# Substitutions in a minibinder against an HTH domain protein from Halobacteria

Target, a halobacterial HTH domain protein (possibly a single domain of it): MRTVRDDEGNRYLLLKRSAESSRVRDPETGEERHVENDALSPVEGESPLETAARGVPPNVRRVVTVAHDDRSLGLLAEIADRGPVGVRTLLDAYDLCESDLHGLLAEFRAAALIEEARVAGERGYAATEETVAALSVLRD

Starting minibinder: PSKREKARKLIRLVEEDPEVRKYVKILAEEFQDMKGLGYLDVDEVIKDEDFMAGLVGYMMGNIHLVESSMKKVAKILRQ

All structures and outcomes described here come from computation, not from laboratory measurement.

(1) Ser69→Asp, in helix 4 of the binder, gives a predicted loss relative to the starting design. It replaces a small hydroxyl side chain with a negative charge, but neither design can be placed reliably on the target, so no contact explains the result. The starting design remains the incumbent, the best design so far.

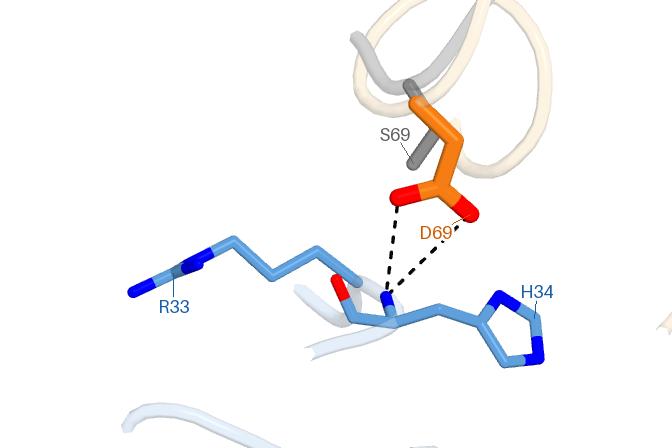
Ser69→Asp is shown with the earlier binder superposed on the new pose, the old side chain in gray, the new one in orange, and target Arg33 and His34 in blue. Only one of the repeated predictions is pictured each time, with dashes for its possible hydrogen bonds; the text counts only contacts that most of the models share.

(2) Glu30→Met, in binder helix 2, is predicted to be harmful and is dropped. A carboxylate gives way to a flexible, nonpolar side chain. The binding mode is uncertain both before and after, which leaves the cause open.

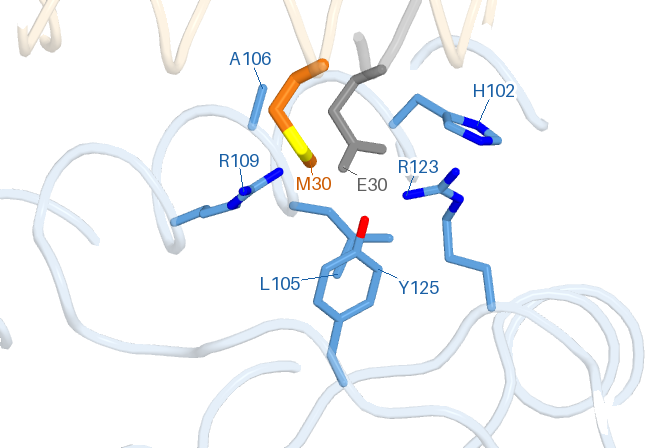
Glu30→Met is shown with target His102, Leu105, Ala106, Arg109, Arg123 and Tyr125.

(3) Asn62→Met, in binder helix 4, is also expected to hurt. It removes an amide that can donate and accept hydrogen bonds, although without a dependable pose no lost partner can be identified. Asn62 stays.

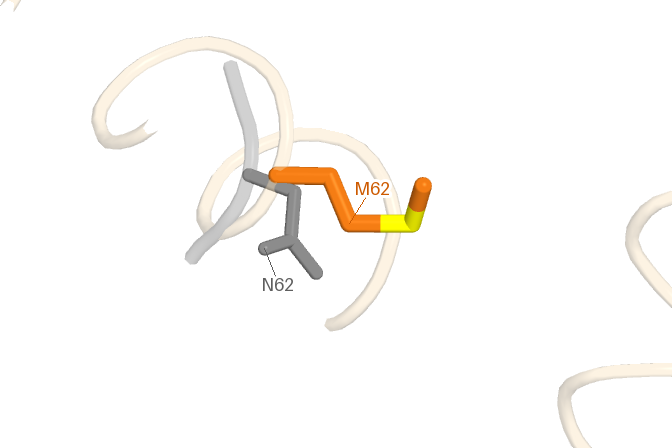
Asn62→Met is shown with the earlier binder superposed on the new pose and no target residue near enough to draw.

(4) Asn62→Phe + Leu65→Gly brings a predicted loss, and the incumbent stands. Binder helix 4 acquires an aromatic ring at one position and loses its side chain about a turn later. Glycine tends to destabilize helices, but the complex remains poorly defined and the two effects cannot be separated.

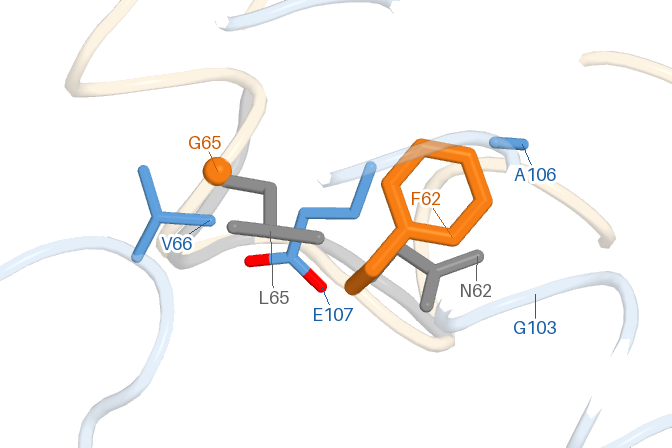
Asn62→Phe + Leu65→Gly is shown with target Val66, Gly103, Ala106 and Glu107, the earlier binder superposed on the new pose.

(5) Glu29→Lys is predicted to be harmful and is not kept. It reverses a charge on binder helix 2. Since the binder still has no settled position, the loss cannot be traced to a particular target residue.

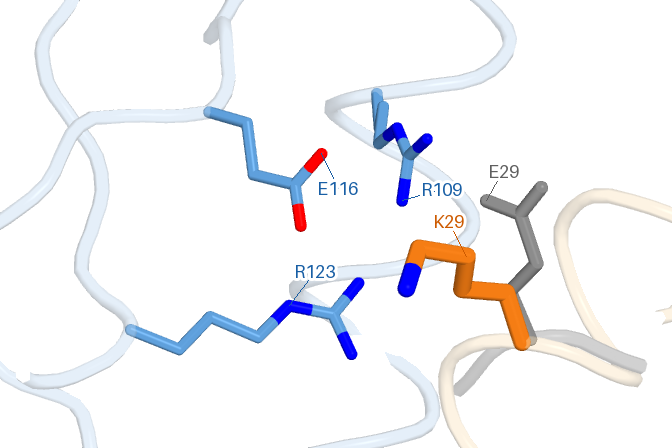
Glu29→Lys is shown with target Arg109, Glu116 and Arg123.

(6) Tyr58→Phe + Ser68→Arg yields a large predicted gain, and the pair enters the incumbent. The binder now adopts a well-defined pose in which both helix 4 residues meet the target. Phe58 rests against target Ser99, His102 and Gly103, while Arg68 lies along target His68 and hydrogen-bonds to the backbone of target Thr65. Removing the tyrosine hydroxyl may let the ring sit close to the target helix without burying a polar group, and arginine can reach a backbone that serine is probably too short to engage. Either substitution, or both, could account for the gain.

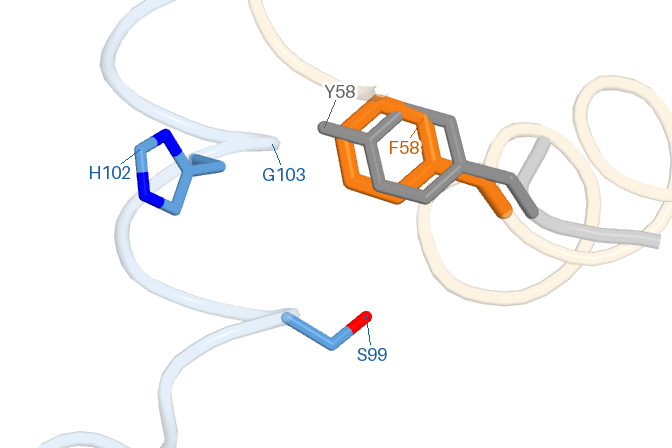
Tyr58→Phe is shown with target Ser99, His102 and Gly103.

(7) Gly38→Ser, in a binder loop, is expected to hurt. Glycine has no persistent contact with the target, and serine only grazes target Arg123, so the contacts explain little. The loop may need a backbone conformation that glycine adopts more easily. Gly38 is retained.

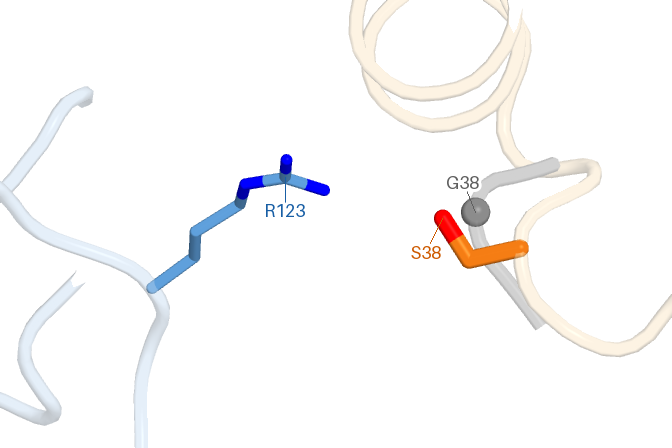
Gly38→Ser is shown with target Arg123.

(8) Tyr39→His is predicted to be harmless but offers no advantage. Neither ring engages the target consistently from this binder loop, which fits the neutral result. The incumbent keeps tyrosine.

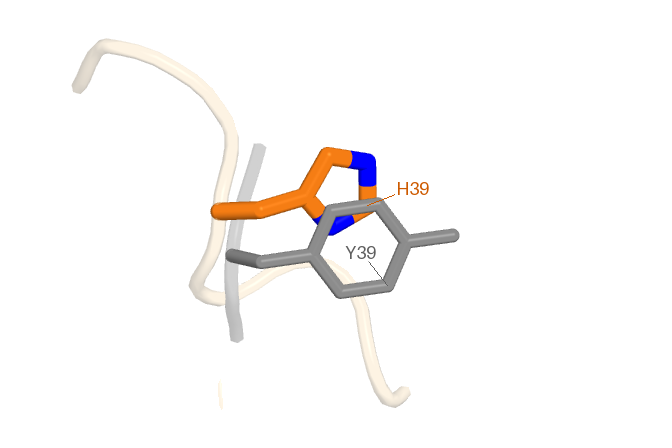
Tyr39→His is shown with no target residue within drawing distance.

(9) Glu30→Trp + Leu65→Trp causes a large predicted loss and is rejected. In the incumbent, binder Glu30 forms salt bridges with target Arg109 and Arg123, hydrogen-bonds to target His102 and Tyr125, and lies against target Leu105 and Ala106. Binder Leu65 leans on target Glu107. With both tryptophans present, the binder can no longer be placed reliably. A bulky, neutral indole seems ill suited to the positively charged site around Glu30, though crowding at binder position 65 could also contribute.

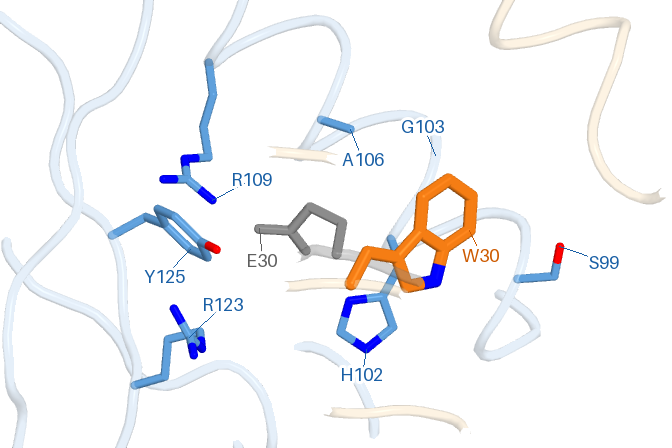
Glu30→Trp is shown with target Ser99, His102, Gly103, Ala106, Arg109, Arg123 and Tyr125.

(10) Glu30→Leu + Arg68→Glu is predicted to be very harmful, and neither substitution is carried forward. The pose again becomes uncertain. Leucine cannot make the salt bridges or hydrogen bonds of binder Glu30, and a glutamate side chain cannot replace binder Arg68 as a hydrogen-bond donor to the backbone of target Thr65. This round does not show how the loss divides between them.

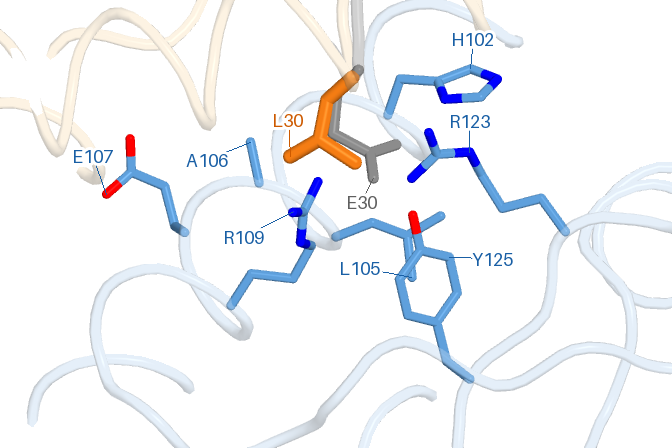
Glu30→Leu is shown with target His102, Leu105, Ala106, Glu107, Arg109, Arg123 and Tyr125, the variant superposed on the earlier design's pose.

(11) Arg12→Lys leaves the prediction essentially unchanged. The substitution preserves a positive charge in binder helix 1, at a position where neither side chain makes lasting contact with the target. Arg12 stays.

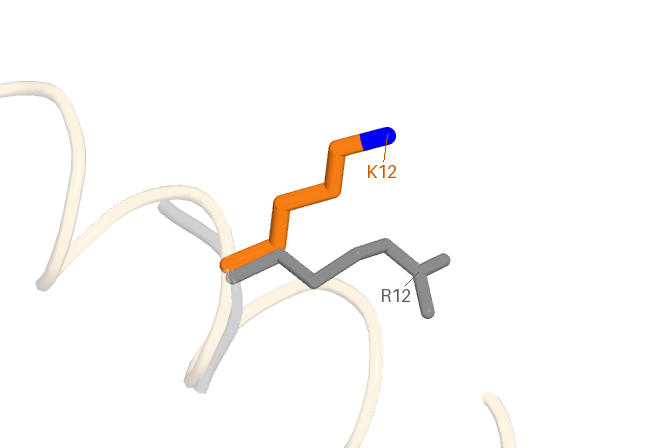
Arg12→Lys is shown with no target residue close enough to appear.

(12) Glu30→Leu on its own gives a large predicted loss and is discarded. The defined pose disappears even with binder Arg68 intact, so this substitution is sufficient for a loss of the kind seen in round 10. Leucine could in principle supply nonpolar contact with target Leu105 and Ala106, which suggests that the value of Glu30 lies mainly in its carboxylate.

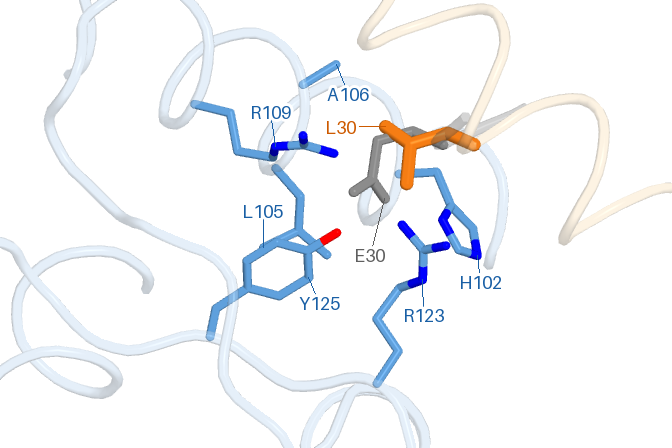
Glu30→Leu is shown with target His102, Leu105, Ala106, Arg109, Arg123 and Tyr125.

(13) Glu30→Asp is expected to hurt badly, and the incumbent is unchanged. Aspartate keeps the negative charge but is one methylene shorter, and the variant has no clear binding mode. Charge alone therefore appears insufficient. The carboxylate probably needs the reach of glutamate to meet target His102, Arg109, Arg123 and Tyr125 together.

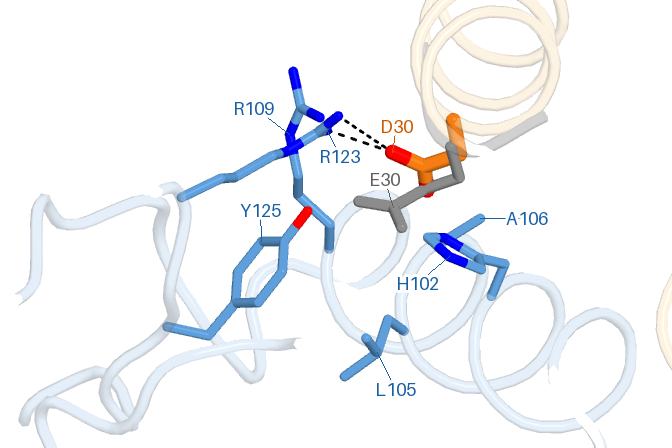
Glu30→Asp is shown with target His102, Leu105, Ala106, Arg109, Arg123 and Tyr125.

(14) Tyr23→Arg, in binder helix 2, is predicted to be helpful and joins the incumbent. Tyrosine lies against target Glu107 and Ala110 and hydrogen-bonds to the former, whereas arginine keeps only the Ala110 contact. The added contacts are on binder helix 4: Asn62 now hydrogen-bonds to the backbone and side chain of target Ser99, and Leu65 meets target Gly103 as Phe58 loses touch with it. The gain may thus reflect a small resettling of the whole interface, perhaps aided by a positive charge near target Glu107.

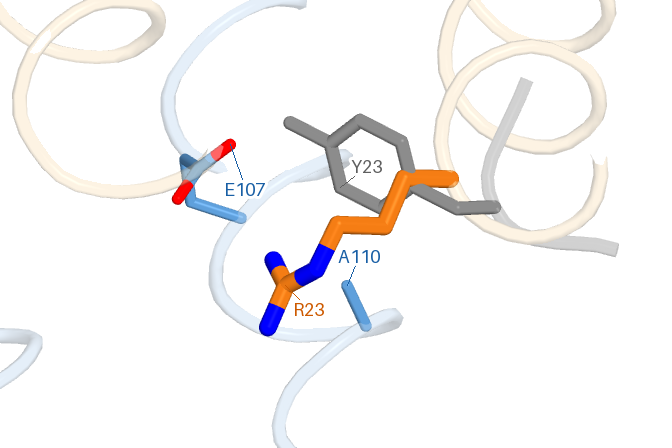
Tyr23→Arg is shown with target Glu107 and Ala110.

(15) Glu30→Asp, now made alongside Arg23, again produces a large predicted loss. In this incumbent, Glu30 still bonds to target His102, Arg109, Arg123 and Tyr125, and it sits against His102 and Ala106. Shortening it leaves the pose unresolved, so the improvement elsewhere does not seem to relax the need for length. Glutamate is retained.

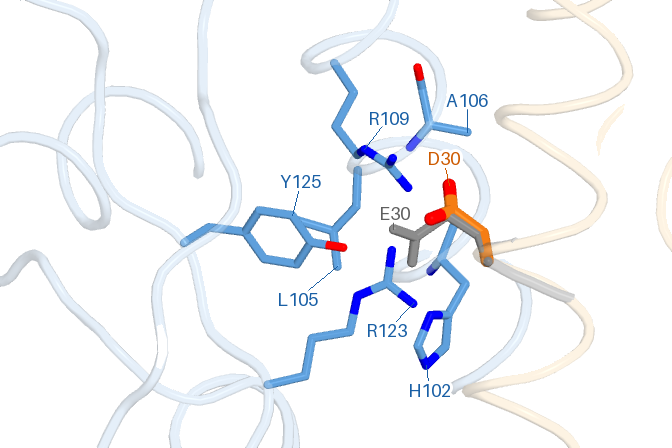
Glu30→Asp is shown with target His102, Leu105, Ala106, Arg109, Arg123 and Tyr125, the variant superposed on the earlier design's pose.

(16) Ile26→Phe + Glu30→Trp is predicted to be strongly harmful and is set aside. Binder Ile26, one helical turn from Glu30, fits against target Ala106, Arg109 and Ala110 in the incumbent, while the variant has no trustworthy pose. Removing the carboxylate could explain the result by itself, so the tolerance of position 26 for phenylalanine remains unknown.

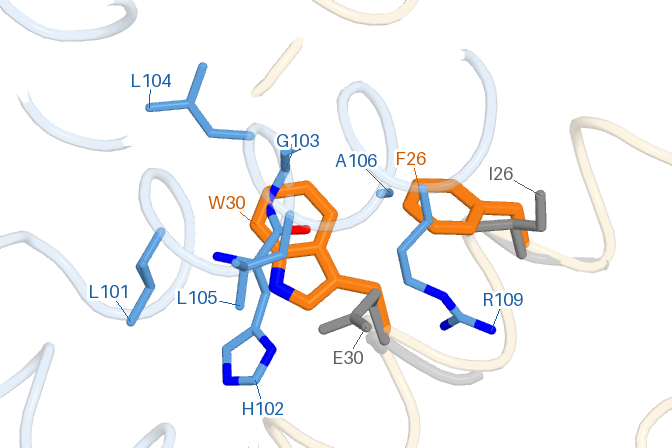
Ile26→Phe + Glu30→Trp is shown with target Leu101 through Ala106 and Arg109, the variant superposed on the earlier design's pose.

(17) Arg23→Pro results in a predicted loss, and arginine stays. Proline gives up the contact with target Ala110. Binder Glu29 also loses its salt bridge to target Arg123, and binder Ser69 its hydrogen bond to target Glu107, while binder Arg68 shifts its hydrogen bond from the backbone of target Thr65 to target His68. Proline lacks the backbone NH that a helix normally uses, so distortion of helix 2 may underlie these scattered changes.

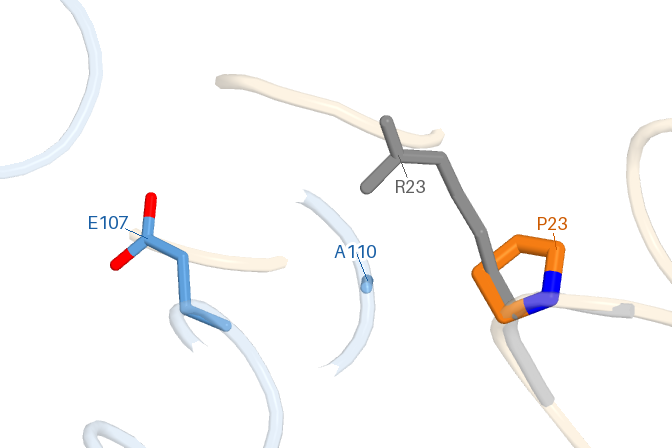
Arg23→Pro is shown with target Glu107 and Ala110.

(18) Leu27→Phe + Gly61→Pro is expected to hurt severely and is not adopted. In binder helix 2, Phe27 contacts target Ala106 just as leucine does. In helix 4, Pro61 loses the faint contact of glycine with target Asp100, and the nearby binder residues Phe58 and Asn62 both disengage from target Ser99. Binder Glu29 also comes close to the like-charged target Glu116. The losses around position 61 suggest that proline disturbs helix 4, but neither substitution is tested alone.

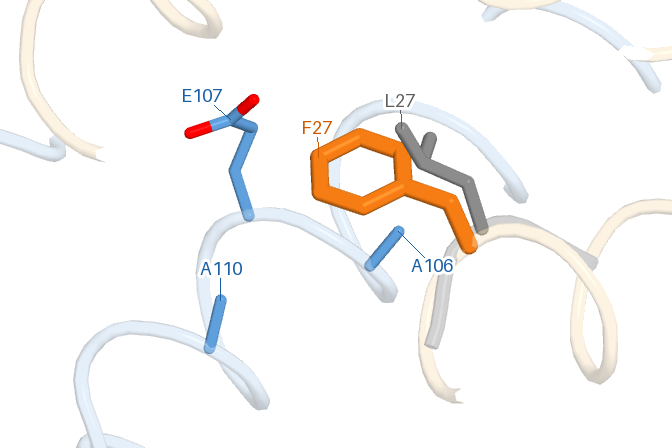
Leu27→Phe is shown with target Ala106, Glu107 and Ala110.

(19) Leu27→Trp gives a predicted gain and is carried forward. Where leucine touches only target Ala106, tryptophan extends across target Gly103, Ala106 and Glu107 and hydrogen-bonds to Glu107. The small glycine and alanine plausibly leave room for the broad indole, whose NH offers a donor that leucine and phenylalanine lack. Binder Phe58 also regains target Gly103. These additions appear to outweigh the loss of the salt bridge between binder Glu29 and target Arg123 and of the close packing between binder Glu30 and target His102.

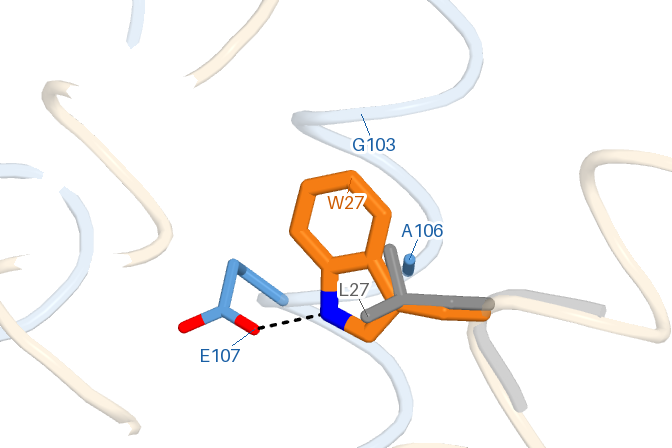
Leu27→Trp is shown with target Gly103, Ala106 and Glu107.

The best design of the series is that of round 19, which carries Tyr23→Arg + Leu27→Trp + Tyr58→Phe + Ser68→Arg. It represents a large predicted gain over the start, and its interface is modelled with confidence.

Final minibinder: PSKREKARKLIRLVEEDPEVRKRVKIWAEEFQDMKGLGYLDVDEVIKDEDFMAGLVGFMMGNIHLVERSMKKVAKILRQ

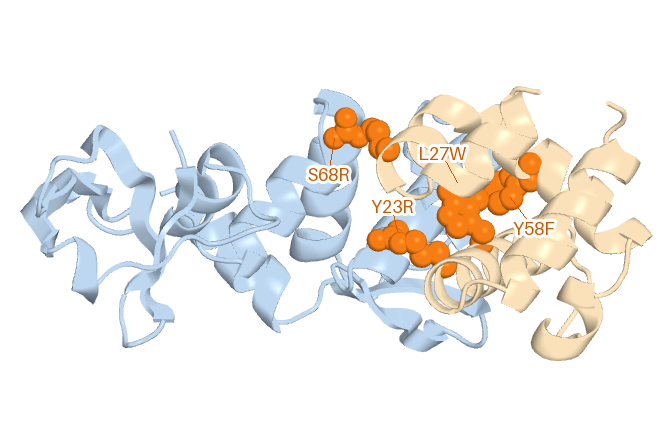
The whole final complex is shown with the target in pale blue, the binder in pale orange, and the side chains that differ from the start as orange spheres.

The predictions favor a binder that lays helices 2 and 4 against the helical stretch of the target from Glu98 to Ala110. Their clearest preference is for glutamate at binder position 30, with the charge and length to engage target His102, Arg109, Arg123 and Tyr125. On the same helix they favor tryptophan at 27, covering target Gly103 and Ala106 while bonding to Glu107, and arginine at 23, which forms a salt bridge with target Glu107 in the final model. Binder Ile26, Asp33 and Met34 add close contacts, and binder Glu29 pairs with target Arg109.

On helix 4, the favored combination is phenylalanine at 58, against target Ser99, His102 and Gly103, with arginine at 68, reaching target Thr65 and His68. The evidence supports these two as a pair. The helix also keeps small polar side chains at Asn62 and Ser69, which hydrogen-bond to target Ser99 and Glu107 respectively, and a nonpolar one at Leu65, against target Gly103, Leu104 and Glu107.

The predictions argue most strongly against shortening binder Glu30 or making it nonpolar. They also disfavor proline in the contacting helices, serine in place of Gly38 and, at least in the starting design, lysine at 29, methionine at 62 and aspartate at 69. The substitutions at binder positions 12 and 39, which make no persistent contact with the target, are expected neither to help nor to hurt.